Nanobody substitutions against a YhcH/YjgK/YiaL family protein

The target is a YhcH/YjgK/YiaL family protein from an unclassified Prevotella.

Target sequence: MVIDTIENLEKYVSLNPLFKDVVEFIKSNRLDDLEVGKYAIKGADLFVNIQMAKCKSKDIALLETHKKMIDIQIPLSAPETYGYTPLCDLPEAEYNEEKDITKYAGEANTYVTCKPGEFAIFFPQDGHAPCISGEAEIKKAIFKVLA

Starting nanobody, numbered sequentially along the chain: QVQLVESGGGLVQAGGSLRLSCAASGRTDVIDFMGWFRQAPGKEREIVGAIFLSNGVKYYADSVRGRVTISRDYAQNTVYLQMNSLKPEDTAVYYCAAVEIVYDDDTDTSYDYIYWGQGTQVTVSS

Folding the sequences together gives this model.
């Protein structure tokens, strides 16, 4: 898991060959101004979802992991809290290959908050519970990056 | 809509046992998980345990590990919480919850709808 300011995202481009393309996309677009939808950047290997995410309280937020894709999550309208648990601490659960997701019942080990202007990177080993907020909805960007 | 009805709460002495049940009705085919949560006076609601309905995989919180068992009625979407060796600290309102995971194929995203029961009081006297 990596959490930092958007200005520092380019310091992490060595972690994946597509992260440079994420940086270039952010420099070329105002994410705040994009309409809700899916935007392909490098075919199926890199895309971004702009969404109005429905928020939930900490106690009902499920943990999830992805095997194929890395998440770069960026809150745009208000702060977002993420639950975090490393995969080695998560119980067995069934992987949905079609959706590239595993959902987990249980509490997260820790909770971290990103505000607009910050990002969170979740690798396949990073169990995360997104969309925790006191707001009803938040606008956010979710980059999906081939791992 | 999913409706959840809890039963089996009540007063029990420390060291005793209780079995809670949760019956789901309505659109029960959409439920991915069912689970139990509890809220003691002045505390945040916490998970007790859960079961995946597709494969029967179970989760238990550390606070109740070894003292509770979740089981499912094969006939319907009814989930039980067997609680043994009860302690005064187990005193709480116990809630059943059902989770529907909804996938949006247009954005390749998902989110969880949570359905809650009304709660059943469990009181453990010393």
């Amino acid at each position: 898991m990596v959490i930092d300011t958007i200005e520092n995202l380019e310091k992490y481009v060595s972690l994946n060959p597509l992260f440079k393309d994420v940086v270039e996309f952010i420099k070329s677009n105002r994410l705040d101004d994009l309409e809700v939808g899916k935007y392909a950047i490098k075919g199926a290997d890199l895309f971004v979802n702009i969404q109005m995410a429905k928020c939930k309280s900490k106690d009902i937020a499920l943990l999830e992991t992805h095997k194929k894709m890395i998440d770069i999550q960026i809150p745009l309208s208000a702060p977002e809290t993420y639950g975090y648990t490393p995969l080695c601490d998560l119980p067995e659960a069934e992987y949905n290959e079609e959706k590239d997701i595993t959902k987990y019942a249980g509490e997260a080990n820790t909770y971290v908050t990103c505000k607009p202007g910050e990002f969170a990177i979740f690798f396949p080993q990073d169990g995360h519970a997104p969309c925790i907020s006191g707001e009803a909805e938040i606008k956010k960007a979710i980059f999906k990056v081939l791992a | 809509q999913v409706q959840l009805v809890e039963s089996g709460g009540g007063l029990v002495q420390a060291g005793g046992s209780l079995r809670l049940s949760c019956a789901a009705s309505g659109r029960t085919d959409v439920i991915d998980f069912m689970g139990w949560f509890r809220q003691a006076p002045g505390k945040e609601r916490e998970i007790v345990g859960a079961i995946f309905l597709s494969n029967g995989v179970k989760y238990y919180a550390d606070s109740v590990r070894g003292r509770v068992t979740i089981s499912r009625d094969y006939a319907q979407n009814t989930v039980y919480l067997q609680m043994n060796s009860l302690k005064p600290e187990d005193t709480a309102v116990y809630y059943c919850a059902a989770v529907e995971i909804v996938y949006d194929d247009d954005t390749d995203t998902s989110y969880d709808y949570i359905y809650w029961g009304q709660g059943t009081q469990v009181t453990v006297s010393s």

All structures and outcomes described here were computed, and none was measured in an experiment.

The first trial, N55H + Y59Q + D106S + T107S, was predicted to be deleterious. In the starting binder, Y59 of CDR2 lay against target A105 and G106, T107 of CDR3 made a backbone hydrogen bond to target N49, and N55 and D106 were peripheral. The variant could not be placed reliably on the target, so losing the tyrosine's broad ring is only one possible cause.

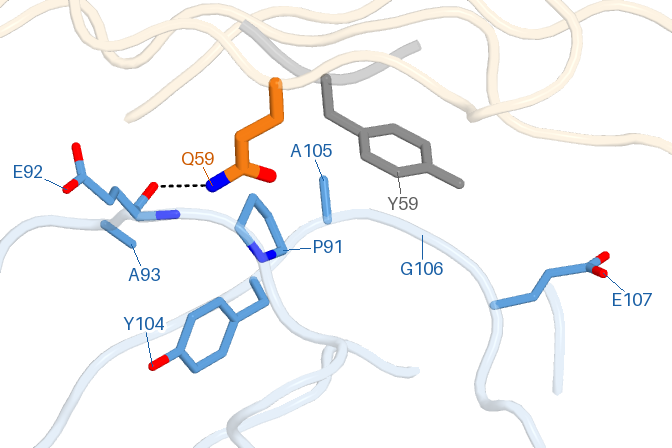
Y59Q near target A105 and G106, with the old side chain in gray, the new one in orange and target residues in blue. Only one of the repeated predictions is pictured each time, with dashes for its possible hydrogen bonds; some don't hold up in repeat predictions, and the text doesn't count them.

I101Q + Y113D + I114F, all in CDR3, was also computed to be unfavorable. Binder I101 had rested on target K103 and binder I114 on target I60, while Y113 only grazed target K54. A polar glutamine or a bulkier phenylalanine may have spoiled the fit, but the binding arrangement was too uncertain to tell.

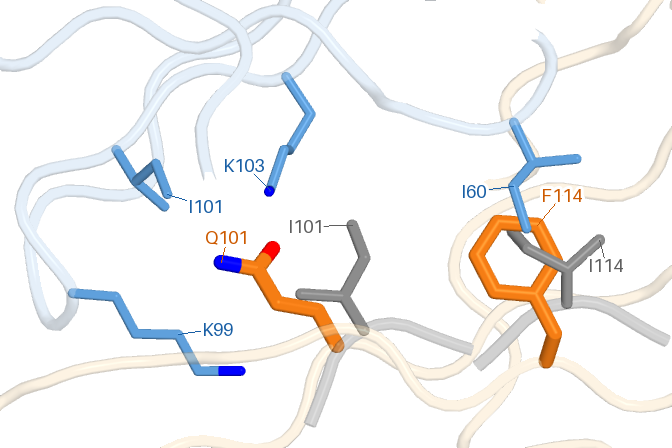
I101Q and I114F with target I60, K99, I101 and K103.

Y103F, in CDR3, was predicted to be neutral, and the starting design remained the running best. Both rings sat against target K99 and I101, suggesting that the tyrosine's hydroxyl added little.

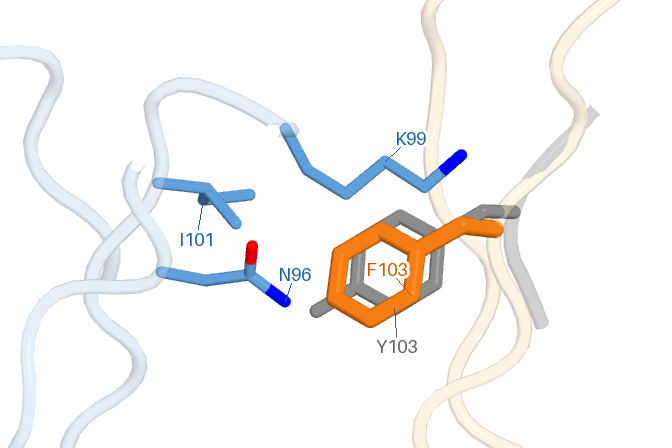
Y103F beside target N96, K99 and I101.

F33R + Y103H + D108A was predicted to be strongly deleterious. Binder F33, in CDR1, had touched target L62, and binder D108 had formed a salt bridge with target K38 while lying against F47. Alanine cannot keep that charge pair, and positions 33 and 103 both became more polar. With no dependable model of the complex, the causes could not be separated.

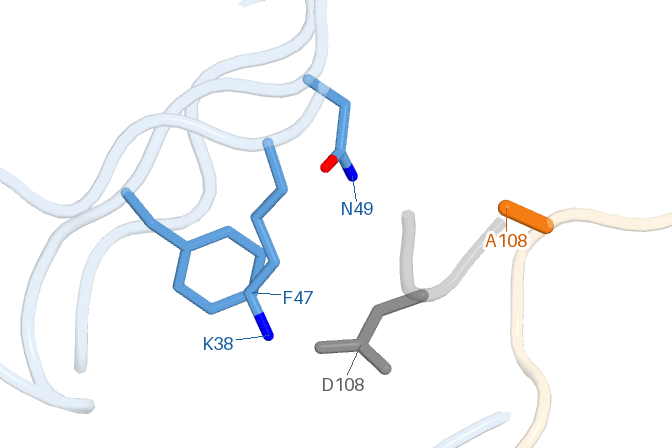
D108A, laid onto the earlier design's pose, near target K38, F47 and N49.

V57L + T109H came out neutral in the prediction and was not kept. In CDR2, the longer leucine reached target E92 and A93. In CDR3, histidine gave up the threonine's hydrogen bond to target Q51 and only brushed Q51 and I142. The changes may have offset each other, or neither may have mattered much.

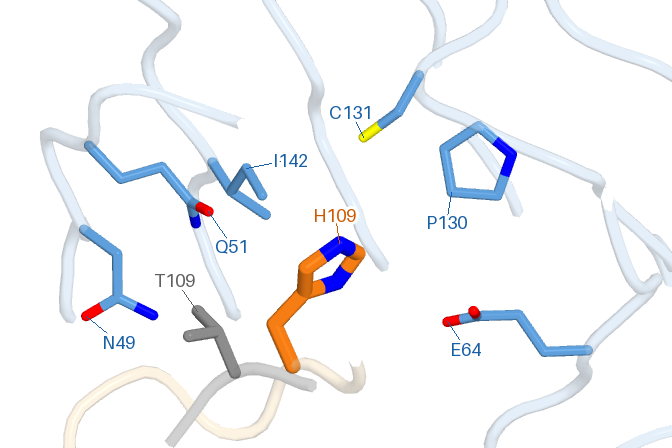
T109H among target N49, Q51 and I142.

Y113E was predicted to be beneficial and became the running best. Where the CDR3 tyrosine had scarcely reached K54, on a target strand, glutamate formed a salt bridge, the likely source of the gain. Binder V99 also settled against target I60, while binder T109 lost its hydrogen bond to target Q51 and binder D112 lost contact with target L62.

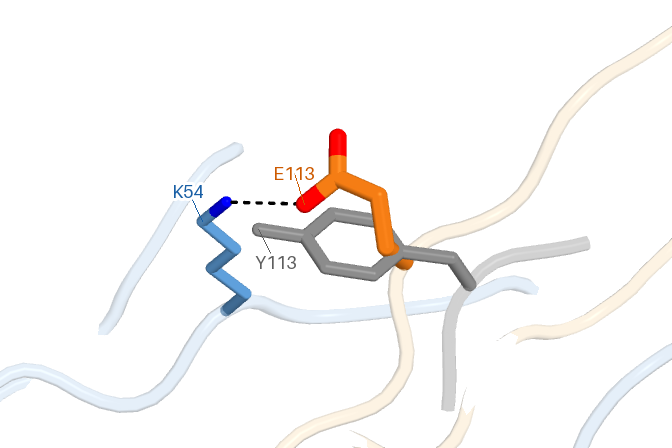
Y113E beside target K54.

Y103F, tried on this new background, was again computed to be neutral and was left out. The phenylalanine stayed against target K99, although it no longer rested on target I101.

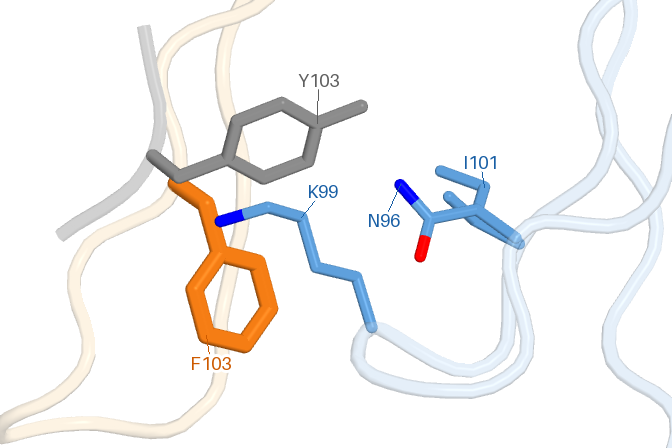
Y103F with target N96, K99 and I101.

The next trial, Y59S + T109S + D112Y, was computed to be highly unfavorable. Binder D112, in CDR3, had paired with target K56 and K103, which an uncharged tyrosine cannot do. The serines also trimmed binder side chains that had touched target A105 and G106 (Y59) and N49 (T109). Lost charge pairing is a plausible explanation, though the variant's placement was too doubtful to confirm it.

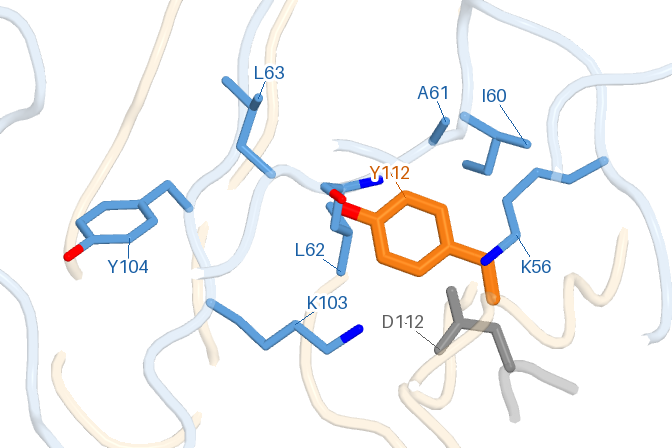
D112Y, laid onto the earlier design's pose, near target K56, L62 and K103.

N55V + Y103R + D106N + T109P was predicted to be strongly deleterious. Binder V55 gained contact with target E94, R103 hydrogen-bonded to the backbone of target E98, and N106 remained marginal. However, P109 no longer held onto target N49, and the whole binder shifted, losing contacts with target D59 and I60. Proline may have distorted CDR3, and arginine brought positive charge beside target K99, but neither was tested alone.

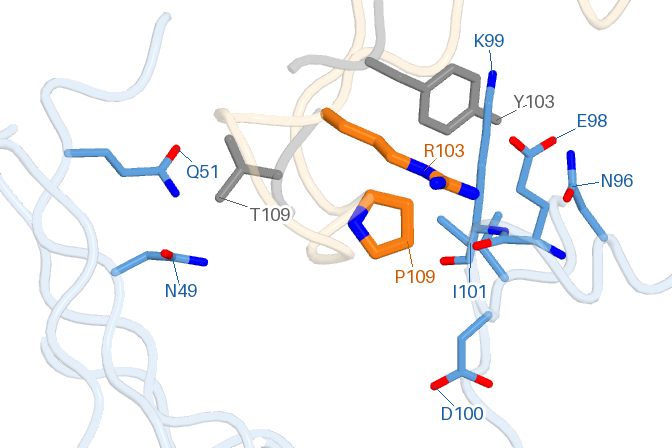
Y103R and T109P with target N49, Q51, E98 and K99.

F52W + T107L was computed to be favorable and was carried forward. In CDR2, tryptophan kept the phenylalanine's contacts with target K103 and Y104, though not A105. Binder L107 retained the backbone hydrogen bond to target N49, which needs no particular side chain, and added packing against G37 and K38. Binder I101 also reached target L62, and binder T109 regained its bond to target Q51. Extra nonpolar contact probably helped, though the credit belongs to the pair.

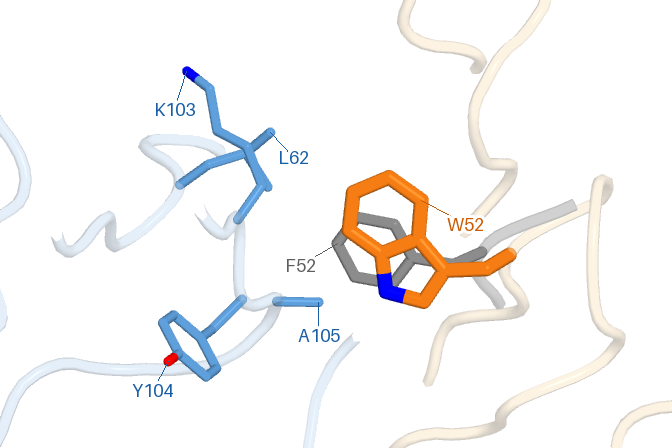
F52W near target K103, Y104 and A105.

For Y59R + D105E + L107N + S110G, the predicted effect was strongly deleterious. Binder E105, despite keeping the negative charge, lost the aspartate's salt bridge to target K99, so side-chain length may matter there. N107 held the backbone bond but gave up the packing on target G37 and K38. R59 traded target G106 for P91, and G110 lost a faint contact with target K103. Elsewhere, binder W52 came away from target Y104 and binder V99 from target I60.

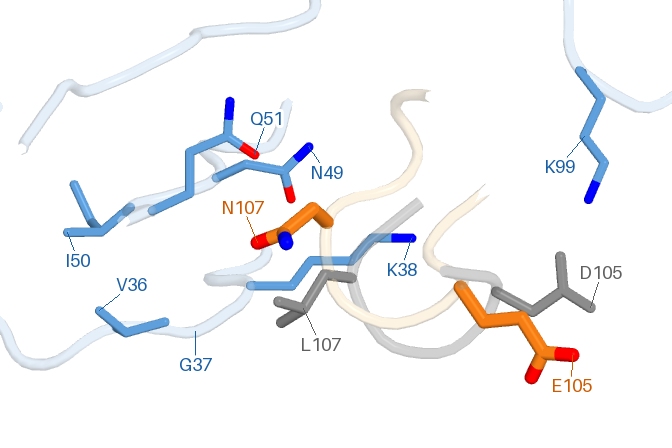
L107N and D105E with target G37, K38, N49 and K99.

F33L + Y103F + T109D was predicted to be beneficial, giving a new running best. Binder L33 met target A105 instead of L62, F103 stayed against target K99 and I101, and D109 preserved the hydrogen bond to target Q51. Since Y103F had been neutral alone, the other substitutions are likelier contributors, but the contacts do not clearly explain the gain.

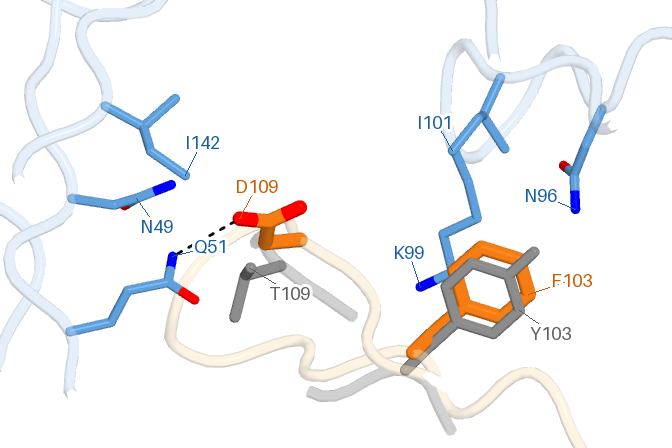
Y103F and T109D with target Q51, K99 and I101.

N55Y + A97M was computed to be very unfavorable. The CDR2 tyrosine leaned on target E94, but methionine, at the base of CDR3, lost the alanine's light touch on target I60. Binder R45, V99 and I101 lost packing against target D59, I60 and L62, respectively, which suggests that the added bulk unsettled this patch.

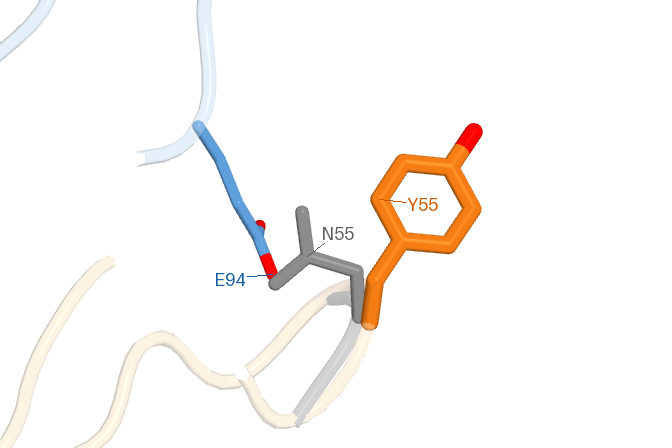
N55Y beside target E94, with the old binder laid onto the new pose.

S54K + D109S + Y111H + I114D was predicted to be beneficial, and all four substitutions entered the running best. Binder K54, in CDR2, formed a salt bridge with target E94, which the serine had only skimmed in the preceding design. Binder S109 let go of the hydrogen bond to target Q51, H111 came lightly against target K54, and D114 still lay on target I60. Framework I47 also gained contact with target E107. The new charge pair is an appealing explanation, though it was not isolated.

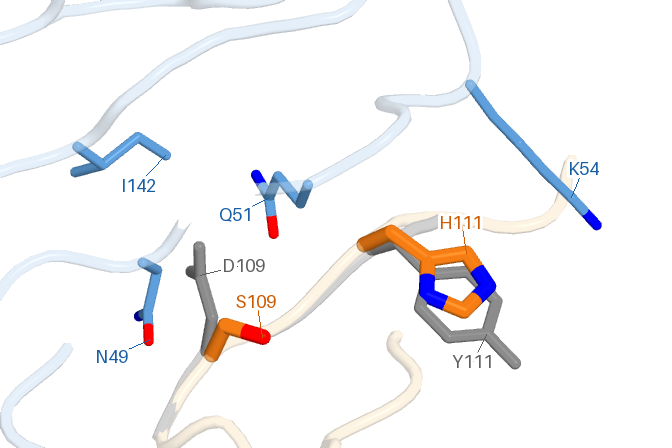
D109S and Y111H near target N49, Q51 and K54.

L107I was predicted to be neutral and was not adopted. Isoleucine reproduced both the packing against target G37 and K38 and the backbone bond to N49, so either branched hydrophobic side chain appeared to fit.

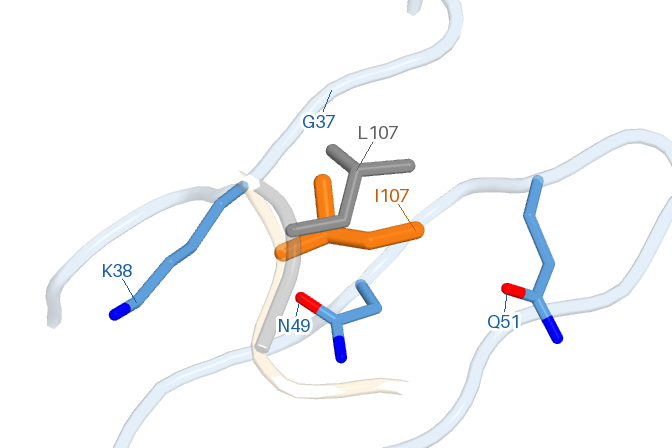
L107I with target G37, K38 and N49.

A97I was computed to be unfavorable. Like alanine, isoleucine made only glancing contact with target I60. Binder S109 gained a hydrogen bond to target Q51, and framework E46 moved away from the like-charged target E107, but framework R45 and I47 lost packing against target D59 and E107. As with methionine, a larger residue here seemed to disturb neighboring contacts.

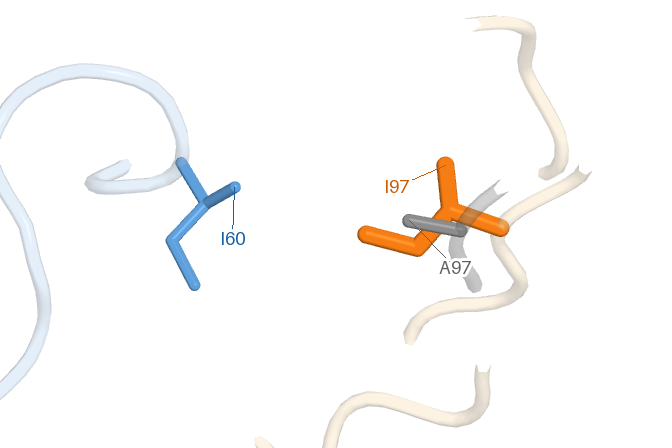
A97I beside target I60.

The best design overall came from the fourteenth trial and carried F33L + F52W + S54K + Y103F + T107L + T109S + Y111H + Y113E + I114D. It was predicted to be far more favorable than the start, with a confidently modelled interface.

Final nanobody: QVQLVESGGGLVQAGGSLRLSCAASGRTDVIDLMGWFRQAPGKEREIVGAIWLKNGVKYYADSVRGRVTISRDYAQNTVYLQMNSLKPEDTAVYYCAAVEIVFDDDLDSSHDEDYWGQGTQVTVSS

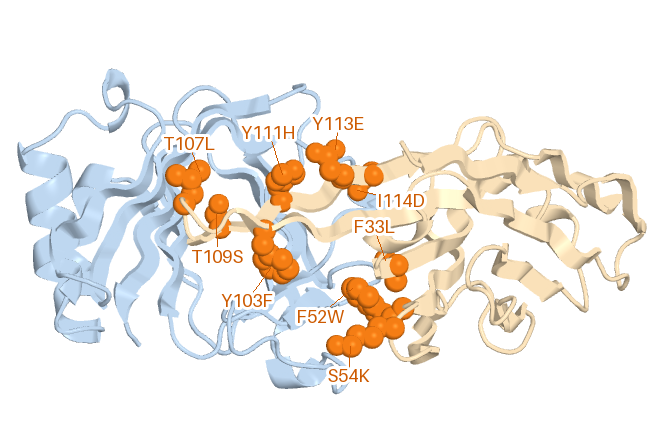
The final complex, with the target in pale blue, the binder in pale orange and side chains that differ from the start as orange spheres.

Against this target, the predictions favor an acidic CDR3 facing the lysines: binder D105 with target K99, D108 with K38, D112 with K56 and K103, and E113 with K54. Of these, only E113 was tested alone. Positive charge suits the target's acidic spots, with binder R45 at D59 and binder K54 at E94.

They also favor aromatic rings at binder 52, 59 and 103, against target K103 and Y104, A105 and G106, and K99 and I101, respectively. Leucine or isoleucine suits binder 107, over target G37 and K38. Binder F37, V99 and W116 cover target I60, and binder I101 meets target L62 and K103, while the hydrogen bond from binder 109 appears dispensable.

The predictions argue against enlarging binder A97. More tentatively, since these changes came in groups, they discourage replacing Y59, altering the aspartates at 105, 108 and 112, and putting a basic residue at 103 or proline at 109.